Tuning a nanobody against a clostridial DUF3783 protein

The target is a DUF3783 domain-containing protein from Clostridia, possibly just one domain of it. The site pairs a helix, which displays both hydrophobic and charged side chains, with a neighboring strand. Every structure and binding outcome here is computed, not measured.

The target sequence is: MAARGSVLLYNFTDKERTDKVKFIFVLMGIKIRSVSKEDYLQPIGALSGVTRLERTEEVYEGEGFGEEMLVICNLTDAQMDQMLAYFRKEGIRIALKAALTPTNMSWSSIELHDELVREHEAVQRQIQEQKAQKEQKKEQ

The starting nanobody is: QLQLVESGGGLVQAGGSLRLSCTASGSTELMGWFRQGPGKEREFVAYISSSGGNTYYADSVKGRFTISRDNAKNTLYLQMNSLKSEDTAVYYCAALDDSKDSEGVWGKGTRVTVSS

Modelled complex:
Amino acid sequence: MAARGSVLLYNFTDKERTDKVKFIFVLMGIKIRSVSKEDYLQPIGALSGVTRLERTEEVYEGEGFGEEMLVICNLTDAQMDQMLAYFRKEGIRIALKAALTPTNMSWSSIELHDELVREHEAVQRQIQEQKAQKEQKKEQ
Amino acid sequence: QLQLVESGGGLVQAGGSLRLSCTASGSTELMGWFRQGPGKEREFVAYISSSGGNTYYADSVKGRFTISRDNAKNTLYLQMNSLKSEDTAVYYCAALDDSKDSEGVWGKGTRVTVSS
Repeated sequence: MAARGSVLLYNFTDKERTDKVKFIFVLMGIKIRSVSKEDYLQPIGALSGVTRLERTEEVYEGEGFGEEMLVICNLTDAQMDQMLAYFRKEGIRIALKAALTPTNMSWSSIELHDELVREHEAVQRQIQEQKAQKEQKKEQ
Repeated sequence: QLQLVESGGGLVQAGGSLRLSCTASGSTELMGWFRQGPGKEREFVAYISSSGGNTYYADSVKGRFTISRDNAKNTLYLQMNSLKSEDTAVYYCAALDDSKDSEGVWGKGTRVTVSS
């Protein structure tokens, strides 16, 4: 059997919402790792518990970020589908989500957050451009 | 390590009531009840926040079951009223401890049989 999957939770502060999210992972048998700001410079693969990467002695002393973020580590496709189905049923939307990959597992939480924000903003710009193009075509 | 022990299961007639208990060996955050009926997958029943202020119920038990906790005794309760044959299952207590690196801890379960 593959190693047990885990999730990294960042900045989940609303109690009711957090309880729902955590209980979904309890039901799925997935380990929950809450990441504190002082660990934001650690490789996310080390934080995940599912890679060979090790923690360093670095301590993050900056302001961090406030958005909820979810990192999904070593889940099967079936588990991913199940998690997403539970999220839909419970009306849970988490804007910053990423899967742990060979490419990003050496990144810090700060680096991952910056990348996810950049990706989110780029997608929003493309959506607005597509809406403007559609409206121009309708007027023709 | 956090340990959970359920009690209070048994045989009860439809329409009856039963109260389940689950005692934790230490402090917990979220606690809840799950159940597994014959030939079915394990399903959610109810959960309660660490403070006891927030509860949530599966639709199938809403209005009939009440979850509560006594933090001084590290004990979770499930009051089951108006029991139906469909409520027949092994009932499991589950909890998260209050650590940052946590996973669900489960009890061994207590059997509830509802007869007609």

Numbering is sequential along each chain, with no antibody scheme. Initially, the nanobody's Leu30, Phe34, Tyr47, Leu96 and Trp106 cover the target helix around Phe23, Val26 and Leu27, while its loop residues 100 to 103 follow the strand.

Each candidate is built from and compared with the best design so far, the incumbent. Mutated residues always belong to the nanobody, and their contact partners to the target.

Q: Ser49 grazes target Lys15 and Asp19, and Ser50 grazes Lys15. Does mutating both to Tyr leave predicted binding better or worse?

A: Worse, so the starting design stays. The candidate cannot be placed reliably on the target. Two adjacent rings may be too bulky here.

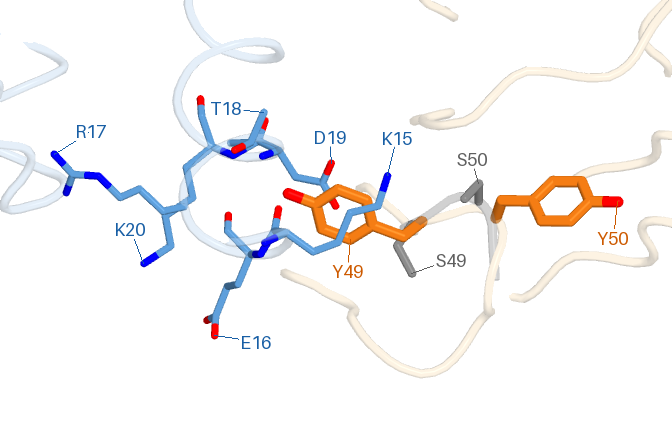
Ser49 to Tyr and Ser50 to Tyr are overlaid on the earlier pose, with old side chains gray, new ones orange and target residues Lys15 through Lys20 blue. Each close-up shows one of several predicted models, with close polar atoms joined by dashes; the description keeps to bonds found in a majority of the models.

Q: Tyr47 rests on target Asp19, Lys20 and Phe23. Lys100 hydrogen-bonds to Ser34 and Ser36 and forms a salt bridge with Glu38, while Ser102 pairs backbones with Ito's neighbor on the strand, Ile32. Which way, if any, do Tyr47 to Phe, Lys100 to His and Ser102 to Trp move predicted binding?

A: Sharply downward. No dependable pose emerges. Disruption of the loop's strand pairing is plausible, but no single mutation can be blamed.

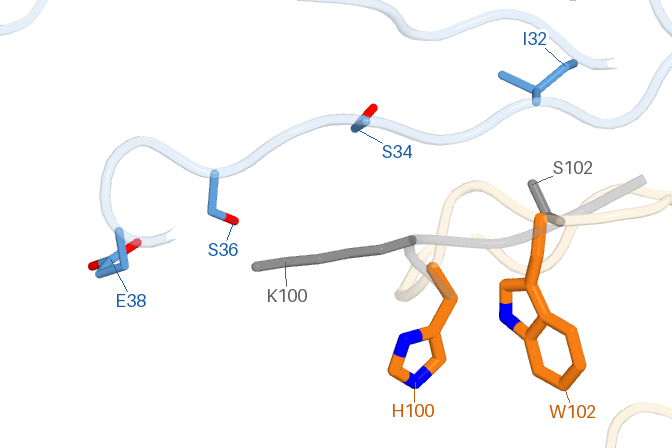
Lys100 to His and Ser102 to Trp appear with target Ile32, Ser34, Ser36 and Glu38.

Q: Leu30 lies against target Asp19 and Phe23, and Glu103, beside the strand-binding Lys100 and Ser102, touches Lys31 and forms a salt bridge with Arg4. Would Leu30 to Ile, Lys100 to Tyr, Ser102 to Gln and Glu103 to Gly be a step backward?

A: Yes, predicted binding worsens greatly. The pose is uncertain, but removing both of these charged side chains probably costs the loop its grip.

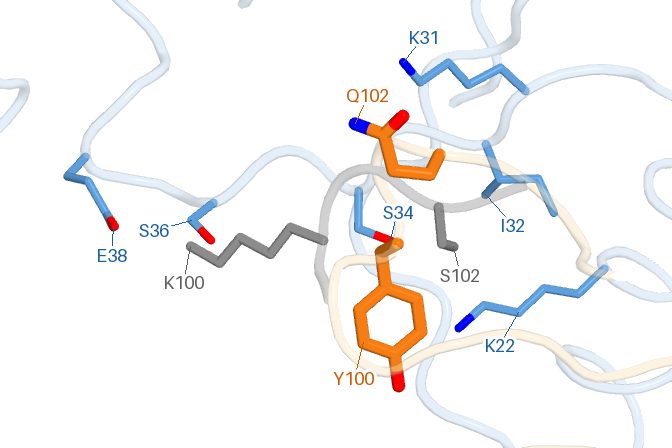
Lys100 to Tyr and Ser102 to Gln are overlaid on the earlier pose near target Lys22, Ile32, Ser34 and Glu38.

Q: Tyr47 sits on the target helix, and Ser102 holds the backbone of Ile32. After Tyr47 to Arg and Ser102 to Gln, how well is the nanobody expected to bind?

A: Probably better than before, and this becomes the incumbent. Arg47 keeps the helix contacts and hydrogen-bonds to the backbone of target Glu16. Gln102 keeps the strand pairing, and its longer side chain hydrogen-bonds to Lys22. Either addition could explain the gain. Elsewhere, nanobody Trp106 reaches Leu27, while Tyr56 loses a hydrogen bond to Glu90.

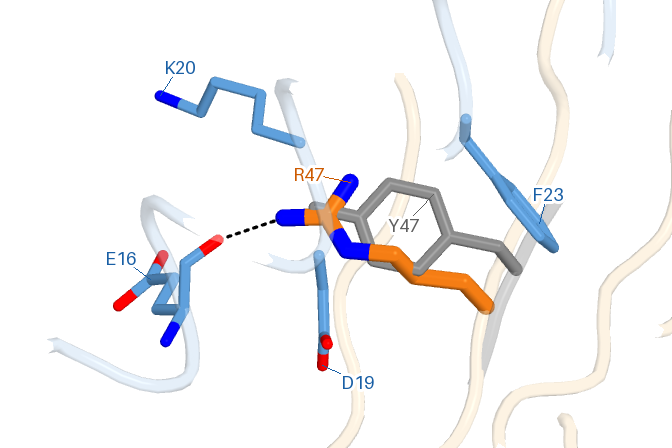
Tyr47 to Arg is shown with target Glu16, Asp19, Lys20 and Phe23.

Q: Arg47 now holds the helix, Thr55 has no lasting contact, and Lys100 and Glu103 pair with target Glu38 and Arg4. Is combining Arg47 to Tyr, Thr55 to Ile, Lys100 to Glu and Glu103 to Ser harmful or helpful?

A: Harmful, the prediction suggests. Tyr47 still fits against the helix and Ile55 remains unengaged, but Glu100 and Ser103 only skim the target. Losing their salt bridges and the hydrogen bonds at position 100 is a likely cause.

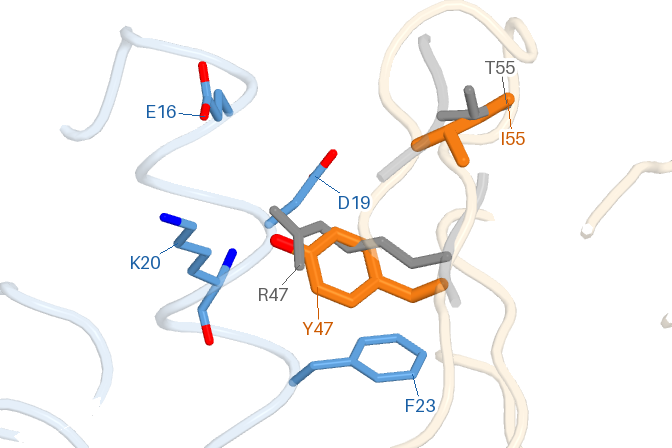
Arg47 to Tyr and Thr55 to Ile appear with target Glu16, Asp19, Lys20 and Phe23.

Q: Leu30 covers target Asp19 and Phe23, Glu103 engages Arg4 and Lys31, and Gly104 brushes Val26. How would Leu30 to Asn, Glu103 to Asp and Gly104 to Asp change the interaction?

A: They are predicted to weaken it severely, leaving no trustworthy pose. Polar groups beside hydrophobic Phe23 and Val26 may be costly, and the shorter Asp103 may struggle to reach Arg4.

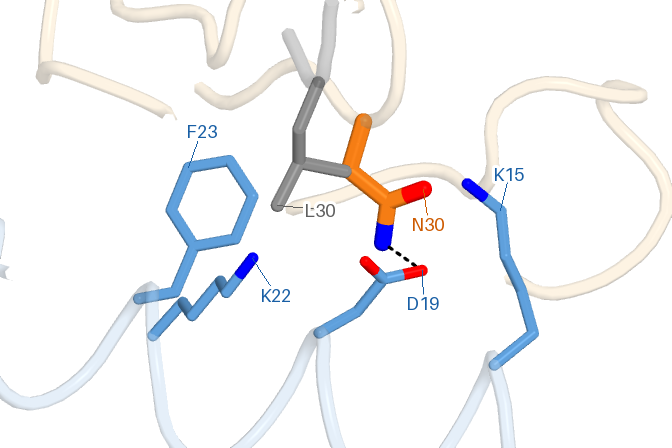
Leu30 to Asn is shown with target Lys15, Asp19, Lys22 and Phe23.

Q: With Leu30 on target Phe23 and Glu103 paired to Arg4, do Leu30 to Asn and Glu103 to Lys leave modelled binding better or worse?

A: Far worse, again without a reliable pose. Lys103 would bring positive charge toward target Arg4 and Lys31, and Asn30 would give up hydrophobic contact. Either could hurt.

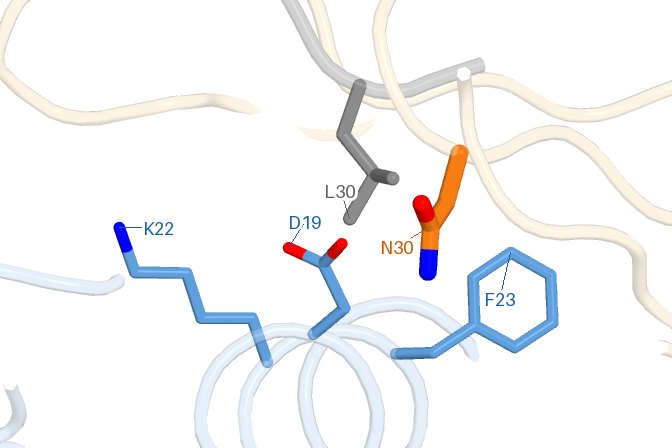
Leu30 to Asn appears beside target Asp19, Lys22 and Phe23.

Q: Glu29 forms salt bridges with target Lys15 and Lys22, Leu30 meets Asp19 and Phe23, and Ser51 and Asp97 have no steady partners. Where do Glu29 to Asp, Leu30 to Ile, Ser51 to Asp and Asp97 to Thr move predicted binding?

A: Upward, and all four carry forward. Ile30 stays hydrophobic and adds contact with Lys22, which may help. Yet Asp29 loses the salt bridges, Asp51 only grazes Lys15, Thr97 stays unengaged and nanobody Arg42 loses contact with Leu27. The contacts do not fully explain this gain.

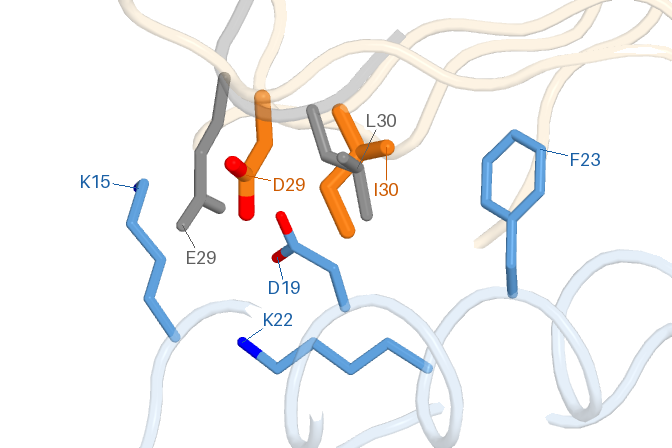
Leu30 to Ile and Glu29 to Asp are shown with target Lys15, Asp19, Lys22 and Phe23.

Q: Gly32 just reaches target Phe23, Arg47 lies across Asp19, Lys20 and Phe23, and Gln102 bonds to Lys22 and Ile32. Would Gly32 to Lys, Arg47 to Gln and Gln102 to Ile set the nanobody back?

A: Yes, computed binding falls steeply, and the pose is unresolved. Lys32 may crowd target Phe23, and an isoleucine side chain cannot hydrogen-bond to Lys22.

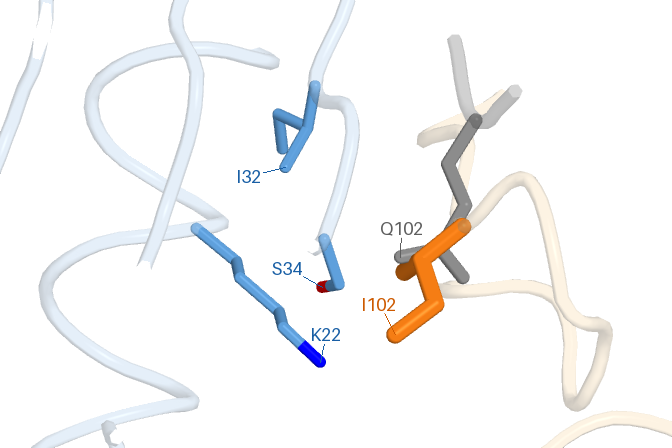
Gln102 to Ile appears with target Lys22, Ile32 and Ser34.

Q: In this incumbent, Lys100 only skims target Ile32, Arg33 and Ser34, and Ser50 brushes Lys15. After Ser50 to Arg and Lys100 to Thr, how well is the nanobody predicted to bind?

A: Probably about as well as before, so the incumbent stays. Thr100 is just as loosely engaged, and Arg50 finds no steady partner. Nanobody Asp29 gains a salt bridge with Lys22, without evident net benefit.

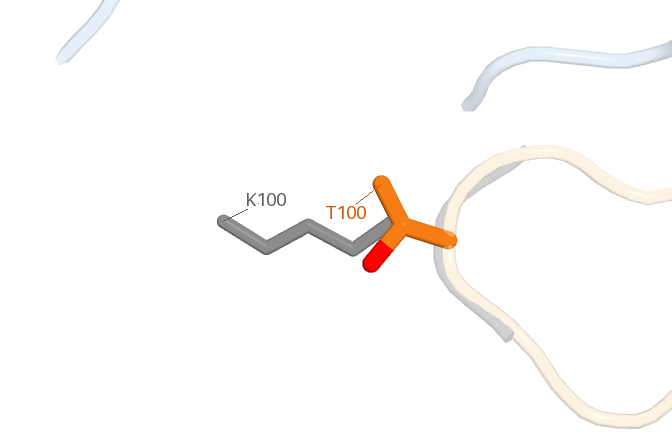
Lys100 to Thr is shown with no target residue close enough to draw.

Q: Ser99 has no lasting target contact, while Ser50 and Lys100 touch only lightly. Is combining Ser50 to Arg, Ser99 to Gly and Lys100 to Thr harmful or helpful?

A: Helpful, by the prediction, and this becomes the incumbent. Thr100 now makes a backbone hydrogen bond with target Ser34, though neither Arg50 nor Gly99 has a steady contact. Only Gly99 separates this candidate from the previous one, so it earns the credit in this setting. Glycine allows backbone angles that other residues resist, which may let the loop settle against the strand.

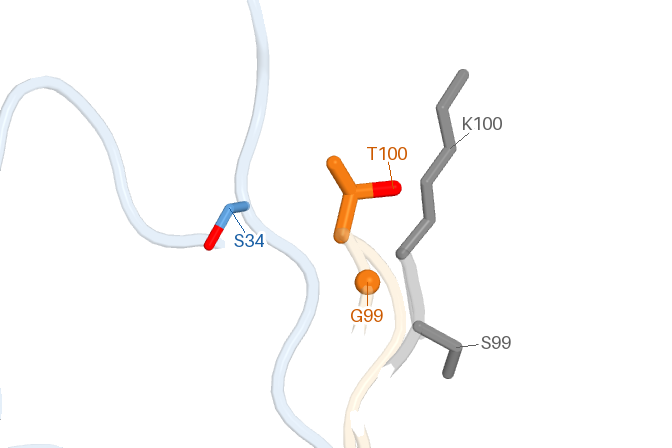
Lys100 to Thr and Ser99 to Gly appear with target Ser34.

Q: Gly32 grazes target Phe23, Arg47 contacts Lys20 and Phe23, Thr100 pairs with Ser34, and Gln102 bonds to Lys22 and Ile32. How would Gly32 to Asp, Arg47 to Gln, Thr100 to Glu and Gln102 to Arg change the interaction?

A: They would greatly weaken it in the model. Glu100 trades its backbone bond for a salt bridge with target Arg55. Arg102 reaches Ser34 but puts positive charge near Lys22, Asp32 presses a charge against Phe23, and nanobody Trp106 leaves Val26. These mismatches probably outweigh the new bonds.

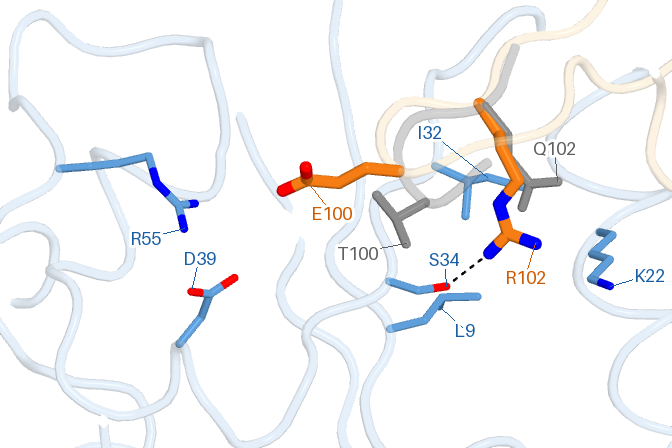
Gln102 to Arg and Thr100 to Glu are shown with target residues including Lys22, Ile32, Ser34 and Arg55.

Q: Arg47 leans on target Lys20 and Phe23, and Ser49 brushes Asp19. Do Arg47 to Tyr and Ser49 to Asn leave predicted binding better or worse?

A: Worse. Both replacements keep the same partners, and nanobody Asp29 even gains a salt bridge with Lys22, so the contacts offer no clear explanation.

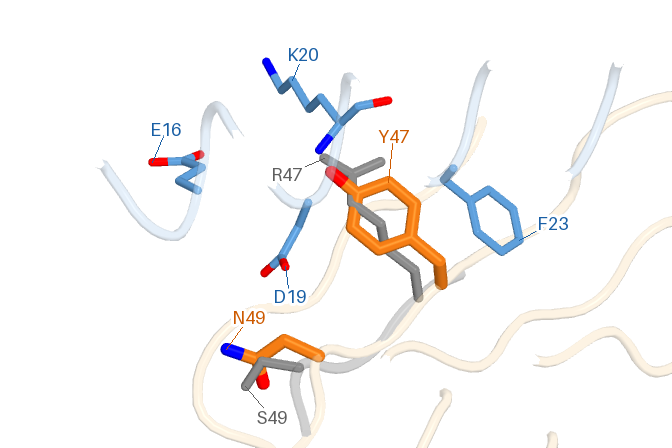
Arg47 to Tyr and Ser49 to Asn appear with target Glu16, Asp19, Lys20 and Phe23.

Q: Asp101 and Glu103 form salt bridges with target Arg33 and Arg4, Gly104 skims Val26, and Asn54 has no steady partner. Which way do Asn54 to Val, Asp101 to Asn, Glu103 to Arg and Gly104 to Ala move computed binding?

A: Far downward. Val54 gains contact with Lys15 and Glu16, Ala104 settles on Val26, and Asn101 hydrogen-bonds to Arg33. But both loop salt bridges vanish, suggesting that added packing cannot replace acids facing this positive patch.

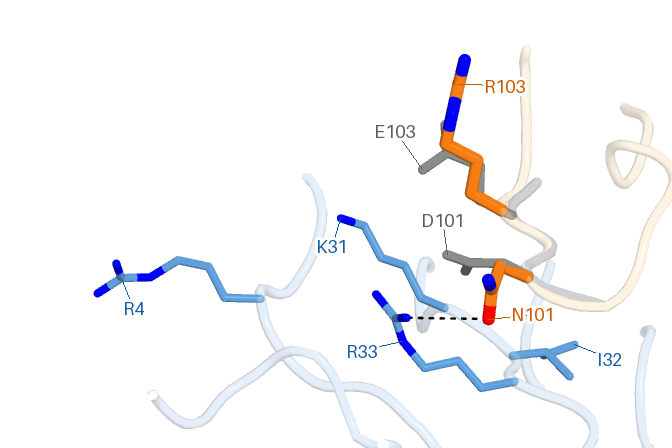
Asp101 to Asn and Glu103 to Arg are shown with target Arg4, Lys31, Ile32 and Arg33.

Q: Arg47 rests on target Lys20 and Phe23, while Tyr56 hardly reaches Glu16 and Glu90. Would Arg47 to Gly and Tyr56 to Asp be a step backward?

A: No, the prediction is more like standing still, and the incumbent remains. Gly47 only grazes Phe23, and Asp56 sits near the similarly charged Glu90. A salt bridge from nanobody Asp29 to Lys22 might compensate, though it also appears in losing candidates. Arg47 seems dispensable here.

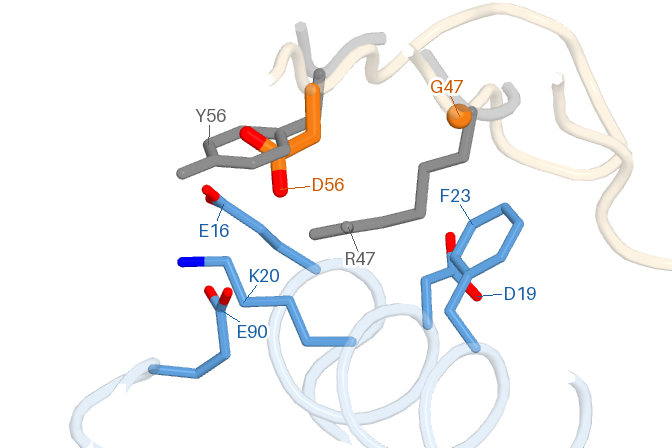
Arg47 to Gly and Tyr56 to Asp appear with target Glu16, Asp19, Lys20, Phe23 and Glu90.

Q: Arg47 contacts the helix, Ser49 grazes target Asp19, and Gln102 bonds to Lys22 and Ile32. After Arg47 to Lys, Ser49 to Asn and Gln102 to Trp, how well is the nanobody expected to bind?

A: Probably much less well. There is no dependable pose to inspect, but bulky Trp102 is a suspect, having appeared in an earlier steep loss.

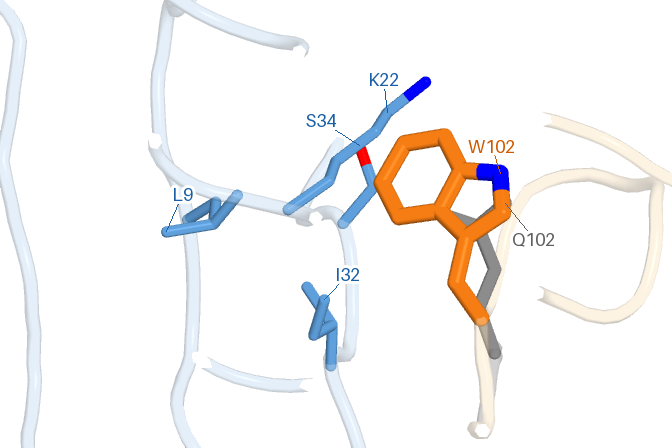
Gln102 to Trp is shown with target Leu9, Lys22, Ile32 and Ser34.

Q: Gln102 links target Lys22 and Ile32, while Glu103 engages Arg4 and Lys31. Are Gln102 to Met and Glu103 to Tyr harmful or helpful?

A: Very harmful, according to the prediction. Met102 keeps the backbone pairing and nestles against Ile32, but loses the bond to Lys22. Tyr103 scarcely meets Arg4, and nanobody Thr100 loses its bond to Ser34. The polar side chains may help hold the whole loop in place.

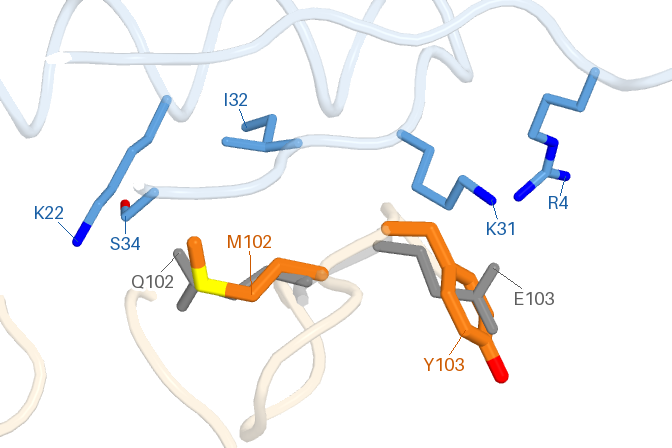
Gln102 to Met and Glu103 to Tyr appear with target Arg4, Lys22, Lys31, Ile32 and Ser34.

The best design overall carries Glu29 to Asp, Leu30 to Ile, Tyr47 to Arg, Ser50 to Arg, Ser51 to Asp, Asp97 to Thr, Ser99 to Gly, Lys100 to Thr and Ser102 to Gln. It is predicted to bind far better than the start, with a confidently modelled interface.

Its sequence is: QLQLVESGGGLVQAGGSLRLSCTASGSTDIMGWFRQGPGKEREFVARISRDGGNTYYADSVKGRFTISRDNAKNTLYLQMNSLKSEDTAVYYCAALTDGTDQEGVWGKGTRVTVSS

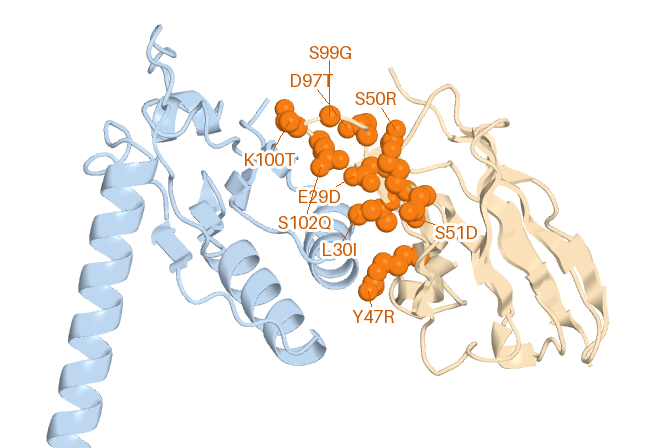
The final complex shows the target in pale blue, the nanobody in pale orange and the side chains that differ from the start as orange spheres.

Against this target, the predictions favor a hydrophobic cover for Phe23, Val26 and Leu27, supplied by nanobody Ile30, Phe34, Phe44, Leu96 and Trp106. Arg47 joins that cover but appears replaceable.

Along the strand, they favor backbone pairing from nanobody positions 100 and 102 to target Ser34 and Ile32, helped by glycine at 99. The loop's side chains should complement the target's positive charges: an acid at 101 for Arg33, a neutral hydrogen-bonding glutamine at 102 for Lys22, and glutamate at 103 for Arg4.

The predictions argue against giving the nanobody asparagine at 30, a charge at 32, a hydrophobic or positive side chain at 102, or any of the tested replacements for Glu103. Because those mutations always come with others, these warnings reflect recurring patterns rather than isolated effects.